A nanobody against Helicobacter pylori ClpS

The starting design is a nanobody that rests its CDR1 and CDR2 loops against a helix of Helicobacter pylori ClpS, the ATP-dependent Clp protease adapter protein, while CDR3 reaches both that helix and a neighboring strand.

Target sequence: MKMHQIPTPTMSQVIMLNDSITTAEFMVSALRDFFDKPLEEAQKLMLSIHRDGDGVCGVYPYEIAIYKAVCVRDKARARFPLRLMVQEVK

Starting nanobody: EVQLVESGGGLVQPGGSLTLSCAASGFTFNIALMAWYRQAPGKKRELVAGISIRGITHYADSVKGRFTISRDNAKNSVYLQMNSLRAEDTAVYYCAAILASPRFGDLYAYWGQGTLVTVSS

In silico complex, binder last:
Amino acid sequence: MKMHQIPTPTMSQVIMLNDSITTAEFMVSALRDFFDKPLEEAQKLMLSIHRDGDGVCGVYPYEIAIYKAVCVRDKARARFPLRLMVQEVK
Amino acid sequence: EVQLVESGGGLVQPGGSLTLSCAASGFTFNIALMAWYRQAPGKKRELVAGISIRGITHYADSVKGRFTISRDNAKNSVYLQMNSLRAEDTAVYYCAAILASPRFGDLYAYWGQGTLVTVSS
Repeated sequence: MKMHQIPTPTMSQVIMLNDSITTAEFMVSALRDFFDKPLEEAQKLMLSIHRDGDGVCGVYPYEIAIYKAVCVRDKARARFPLRLMVQEVK
Repeated sequence: EVQLVESGGGLVQPGGSLTLSCAASGFTFNIALMAWYRQAPGKKRELVAGISIRGITHYADSVKGRFTISRDNAKNSVYLQMNSLRAEDTAVYYCAAILASPRFGDLYAYWGQGTLVTVSS
């Protein structure tokens, strides 16, 4: 196996987890800014995440999913314990 | 054993340049998001720049146009070219490898020991 061969991108979903501290305003802004959701869709998704405990923000090649999740987490980290996960889509 | 070893830090005058290097080993380099973070005294660690295996880059607003991140996948190495350095760039710079865990997709990171960059007037 070649050590530095770039693998075929695996499609992955970014999952945003609900918590009791992160504000709805922050969640909506993250969904708009990093996941390209229109305002109405971002608001509906935020409510769904609050209701269900988590929600899928989007599906991307793994390297893009990781990048987006890290950017949101790092922006939140100063104020909020917001968690995001990256999982392969089967 | 995972190792990230930074080098290239030092003392530099304002307006000067430095190149930071990070040699990586002990993990699957080709699936990690590689990044540089920095931590100035009294401040929280912040993302400076990130680069995917395919070369997609991201930069903090404060360094855009001055810093360039690159990676050499054949050498398992990441670089940060820092130009037009300012006093506010003074910090310990850390190389990071960020991955999602296979089981639940939790984000986790490996960190280097850091290399100090001092921009002194």

On the helix, binder S52 and R54 engage target E63, binder L33, I98 and L107 gather around target V70, and binder Y37 hydrogen-bonds to target D74. On the strand, binder G105 pairs backbone to backbone with target V86. Numbering runs sequentially along each chain and follows no antibody scheme.

All structures and outcomes here come from computation, and none has been checked at the bench. Each trial alters the parent sequence, meaning the best nanobody so far.

Trial 1. Binder H58 hydrogen-bonds to target Y67 and touches target C71, while binder D106 forms a salt bridge with target R83. What does H58K/D106E do?

Prediction: The pair is probably damaging, and the parent sequence stays. Binder K58 keeps target Y67 but leaves C71, and binder E106 retains the bridge while reaching target M85. This exchange offers no clear explanation.

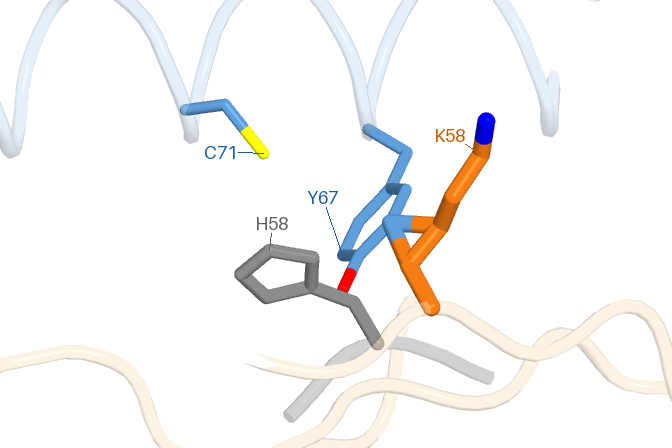
H58K beside target Y67 and C71, with the old side chain gray, the new one orange and target residues blue. These views use one predicted model apiece and draw its polar contacts as dashes; the description keeps to bonds found in a majority of the models.

Trial 2. Binder I56 leans against target I64. Does trimming one carbon with I56V matter?

Prediction: The substitution is expected to reduce affinity. Valine only grazes target I64, so the shorter side chain may leave this hydrophobic spot poorly covered in the present pose.

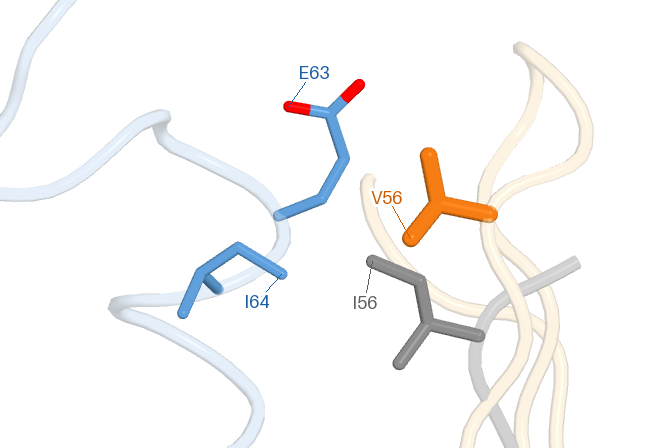
I56V beside target E63 and I64.

Trial 3. Binder F104 makes a backbone hydrogen bond with target Q87, and binder A109 has no steady partner. What follows from F104S/A109D?

Prediction: The modelled interface improves greatly, and both substitutions are carried forward. Binder S104 keeps the backbone bond, while D109 forms salt bridges with target R73 and R77. Pairing an acid with arginines one helical turn apart is the likely benefit, although neither substitution is tested alone.

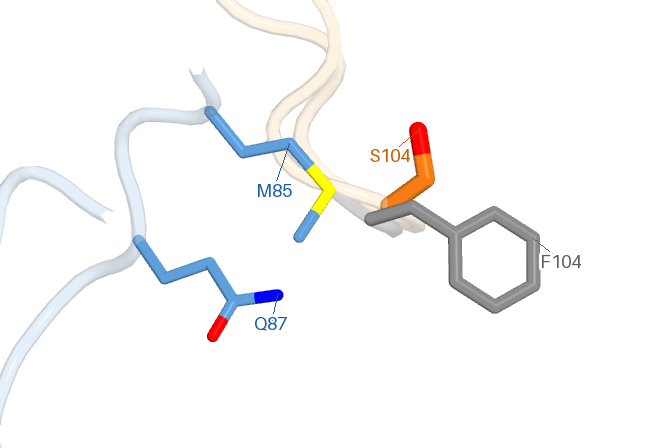
F104S beside target M85 and Q87.

Trial 4. Binder A100 nestles against target Y62 and V86, with a backbone hydrogen bond to the tyrosine. How does A100E fare?

Prediction: It is strongly disfavored by the calculation. Glutamate only skims target Y62, I66 and V86, the pose shifts, and binder R54 loses its bridge to target E63. This largely nonpolar patch probably cannot repay the cost of stripping water from a charge.

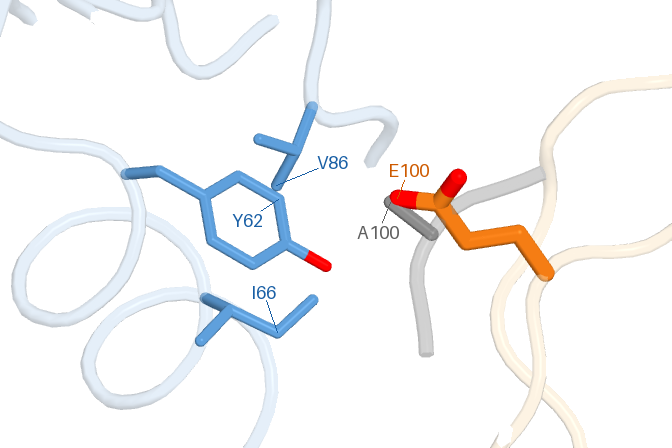
A100E among target Y62, I66 and V86.

Trial 5. Binder H58 now rests on target Y67, and binder D106 meets target R83 and M85. What does H58K/D106E do in this background?

Prediction: The modelled interface deteriorates. Binder K58 reaches target Y67 and C71, and binder E106 keeps the salt bridge but leaves target M85. Binder S52 also loses its hold on target E63, which may account for the cost.

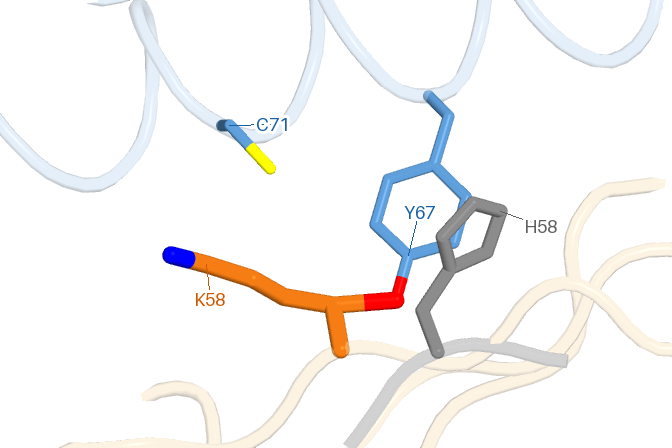
H58K beside target Y67 and C71.

Trial 6. Binder I56 touches target I64, binder A100 meets target Y62 and V86, and binder D106 pairs with target R83. What about I56V/A100L/D106E?

Prediction: The combination is predicted to be slightly advantageous and becomes the parent sequence. In a shifted pose, binder V56 meets target E63, L100 covers target I66 and V86, and E106 keeps the bridge. Binder L107 gains a backbone bond with target L84. Leucine plausibly suits the nonpolar patch better than glutamate, but the credit cannot be divided.

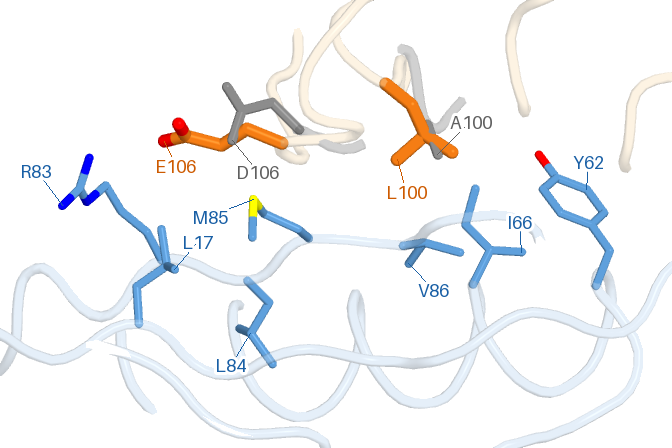
A100L and D106E with target Y62, I66, R83, M85 and V86.

Trial 7. Binder I51 brushes target Y67, while binder E106 bridges to target R83 and lies against M85. What is the effect of I51L/E106F?

Prediction: Affinity is expected to fall. Binder L51 has no stable contact, and F106 lies against target L17, R83 and M85. The new packing may not make up for losing the salt bridge and the hydrogen bond from binder S52 to target E63.

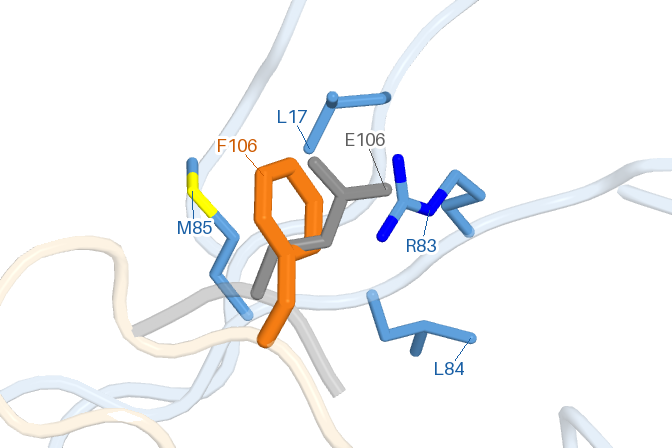
E106F beside target L17, R83, L84 and M85.

Trial 8. Binder H58 still sits against target Y67. What happens with H58K alone?

Prediction: It is expected to enhance affinity and joins the parent sequence. Lysine stays on target Y67, binder V56 gains a backbone hydrogen bond to that tyrosine, and binder S52 settles against target E63. CDR2 may simply seat better. The same substitution lost earlier alongside D106E, so its context appears to matter.

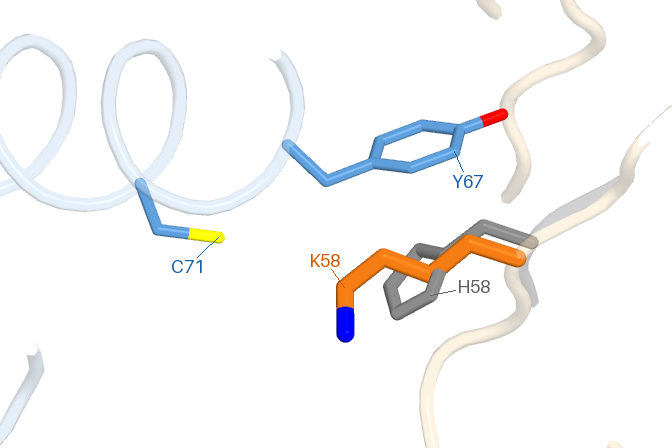
H58K beside target Y67 and C71.

Trial 9. Binder L33 touches target I66 and Y67, binder K58 shares that tyrosine, and binder E106 pairs with target R83. How does L33I/K58Y/E106W compare?

Prediction: The calculation disfavors it. Binder I33 keeps the same partners, Y58 adds target C71, and W106 spreads over target L17, R83 and M85. The salt bridge and the bond from binder S104 to target Q87 disappear, perhaps outweighing the aromatic contacts.

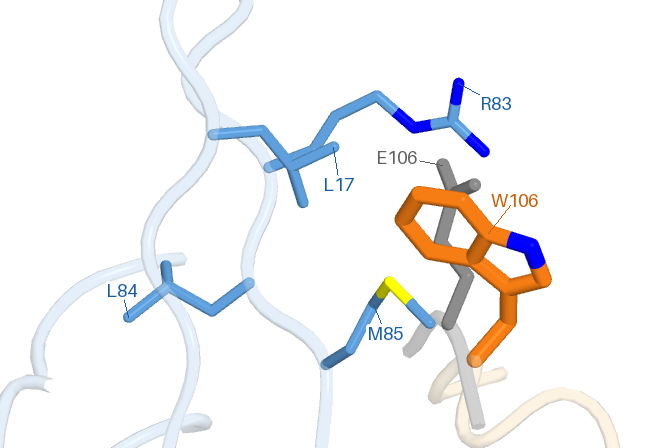
E106W beside target L17, R83, L84 and M85.

Trial 10. Binder K58, G105 and E106 engage target Y67, V86 and R83, respectively. What comes of K58R/G105N/E106D, which preserves every charge?

Prediction: The set is predicted to be severely damaging. Each new residue keeps its partner, yet binder R54 loses its bridge to target E63 and binder L33 leaves target I66. The cost may lie in these indirect changes.

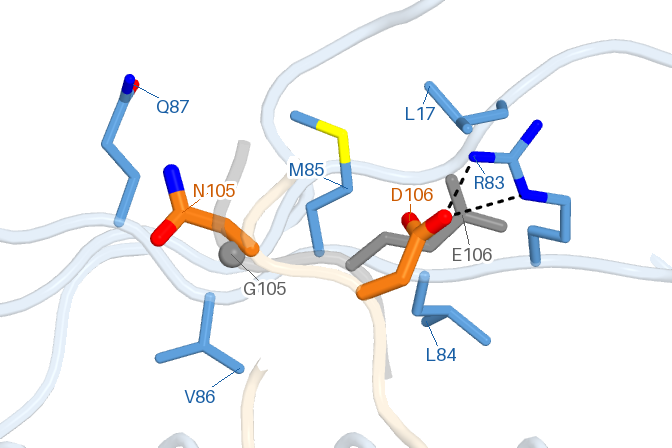
E106D and G105N along target R83 to Q87, with target L17.

Trial 11. Binder S52 hydrogen-bonds to target E63, and binder G105 pairs with the backbone of target V86. What does enlarging both through S52H/G105W do?

Prediction: The modelled interface deteriorates sharply. Binder H52 touches target Y62 and E63 without the hydrogen bond. Binder W105 keeps its pairing and meets target Q87, which loses its bond to binder S104. The missing polar bonds are a plausible cause.

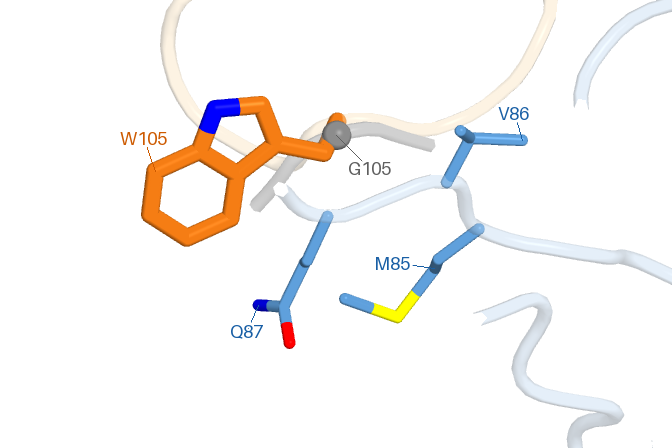
G105W beside target M85, V86 and Q87.

Trial 12. Binder K58 lies against target Y67. How does the short, branched side chain of K58V serve there?

Prediction: This substitution is expected to reduce affinity. Valine still touches target Y67, so the contacts do not explain the result. Lysine's reach or charge may contribute.

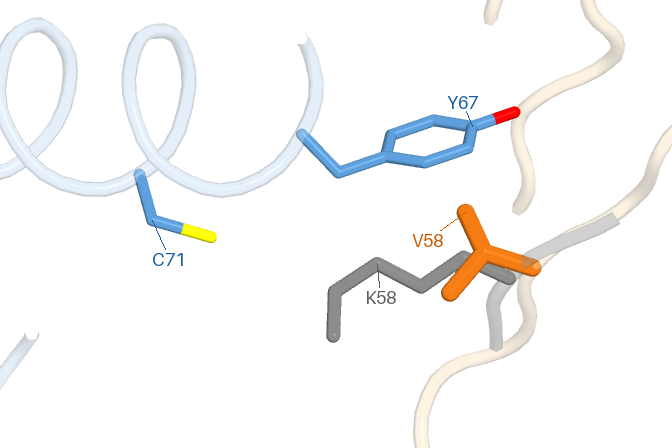
K58V beside target Y67 and C71.

Trial 13. Binder S104 and G105 make backbone bonds with target Q87 and V86, and binder E106 bridges to target R83. Where does S104L/G105N/E106D lead?

Prediction: It is heavily disfavored by the calculation. Binder N105 and D106 keep their bonds, but L104 makes only glancing contact, and binder D109 loses target R77. Both trials containing G105N/E106D fare very badly, suggesting that this pair disturbs how the nanobody sits.

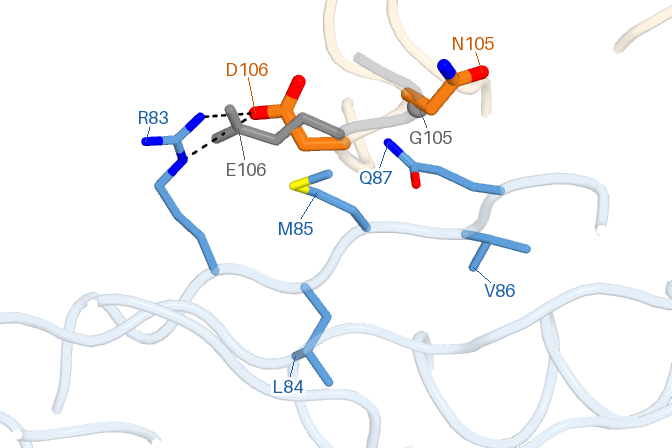
E106D and G105N along target R83 to Q87.

Trial 14. Binder G50 has a backbone bond to target Y67, while binder R54 and E106 form salt bridges with target E63 and R83. What results from G50V/R54N/E106I?

Prediction: The set is predicted to be tolerated, with no clear change, and is not adopted. Binder V50 touches target Y67, N54 hydrogen-bonds to target E63, and I106 meets target M85. These contacts may offset the lost bridges.

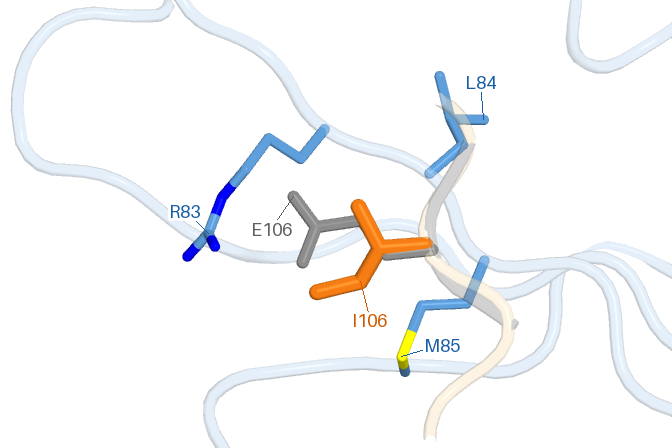
E106I beside target R83, L84 and M85.

Trial 15. Binder I98 rests on target V70, and binder G105 pairs with target V86. What should we expect of I98Y/G105D?

Prediction: The modelled interface deteriorates. Binder Y98 adds a hydrogen bond to target R77, and D105 keeps its pairing while touching target Q87. However, binder L33 leaves target I66 and Y67, so a looser fit on the helix may be responsible.

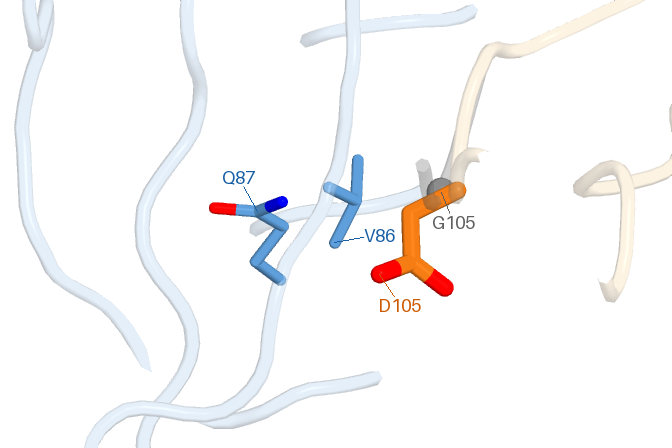
G105D beside target V86 and Q87.

Trial 16. Binder G105 holds target V86 through its backbone alone. What does adding a ring with G105F do?

Prediction: Expected affinity is about unchanged, and glycine stays. Binder F105 preserves the pairing and leans on target Q87, while binder S104 loses its bond there, possibly an even trade. The position apparently has room for a side chain.

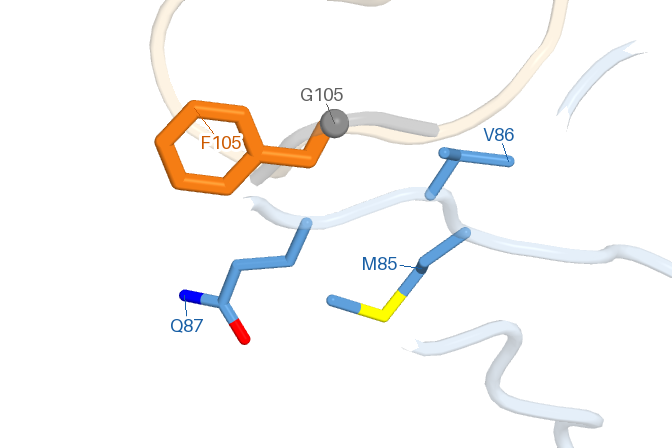
G105F beside target M85, V86 and Q87.

Trial 17. Binder G50 has a backbone bond to target Y67, binder T57 grazes that tyrosine, and binder S104 bonds to target Q87. How does G50M/T57H/S104Y fare?

Prediction: The combination is predicted to be damaging. Binder M50 contacts target Y67 and V70, H57 finds no steady partner, and Y104 keeps its backbone bond. Binder I51 and S52 lose hydrogen bonds to target Y67 and E63, suggesting that CDR2 is displaced.

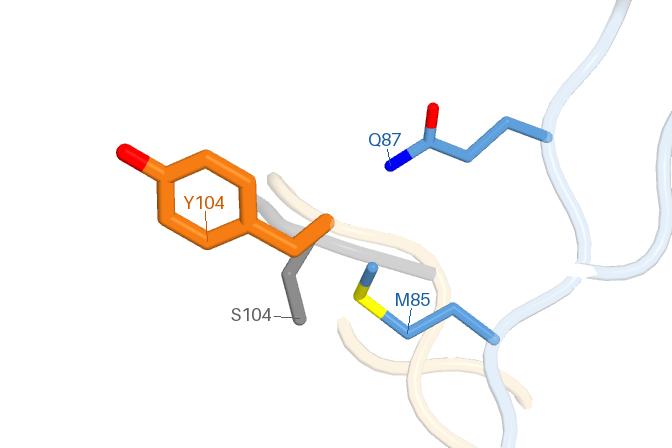
S104Y beside target M85 and Q87.

The best design overall comes from trial 8. It carries I56V/H58K/A100L/F104S/D106E/A109D, is strongly favored over the start by the calculation, and has a confidently modelled interface.

Final nanobody: EVQLVESGGGLVQPGGSLTLSCAASGFTFNIALMAWYRQAPGKKRELVAGISIRGVTKYADSVKGRFTISRDNAKNSVYLQMNSLRAEDTAVYYCAAILLSPRSGELYDYWGQGTLVTVSS

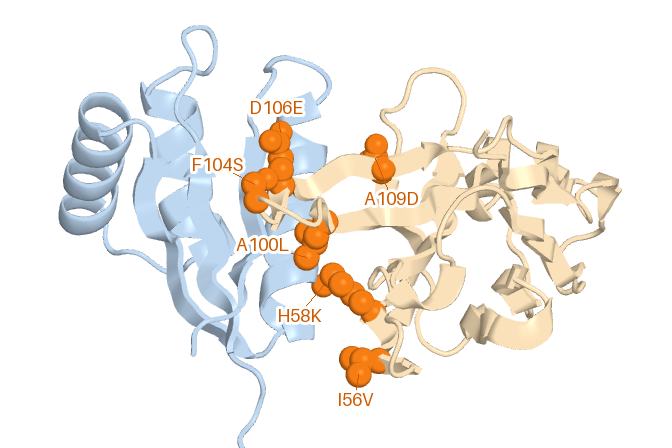
The final complex, with the target pale blue, the binder pale orange and side chains that differ from the start as orange spheres.

What, then, does ClpS want from a binder? Along the helix, the predictions favor an acid at binder position 109 facing target R73 and R77, a feature of the largest gain. They also favor nonpolar side chains at binder positions 33, 98, 100 and 107 over target I66, V70 and V86. In CDR2, they favor a small hydrogen-bonding residue at 52 and a polar one at 54 for target E63, with lysine at 58 against target Y67 in the final background.

Along the strand, the predictions favor backbone bonds from binder positions 104, 105 and 107 to target Q87, V86 and L84. Glycine or phenylalanine serves at 105, and glutamate at 106 suits target R83, although that bridge appears replaceable. They argue against glutamate at binder position 100, valine at 58, the G105N/E106D and S52H/G105W pairs, and added bulk that comes at the expense of the hydrogen bond to target E63.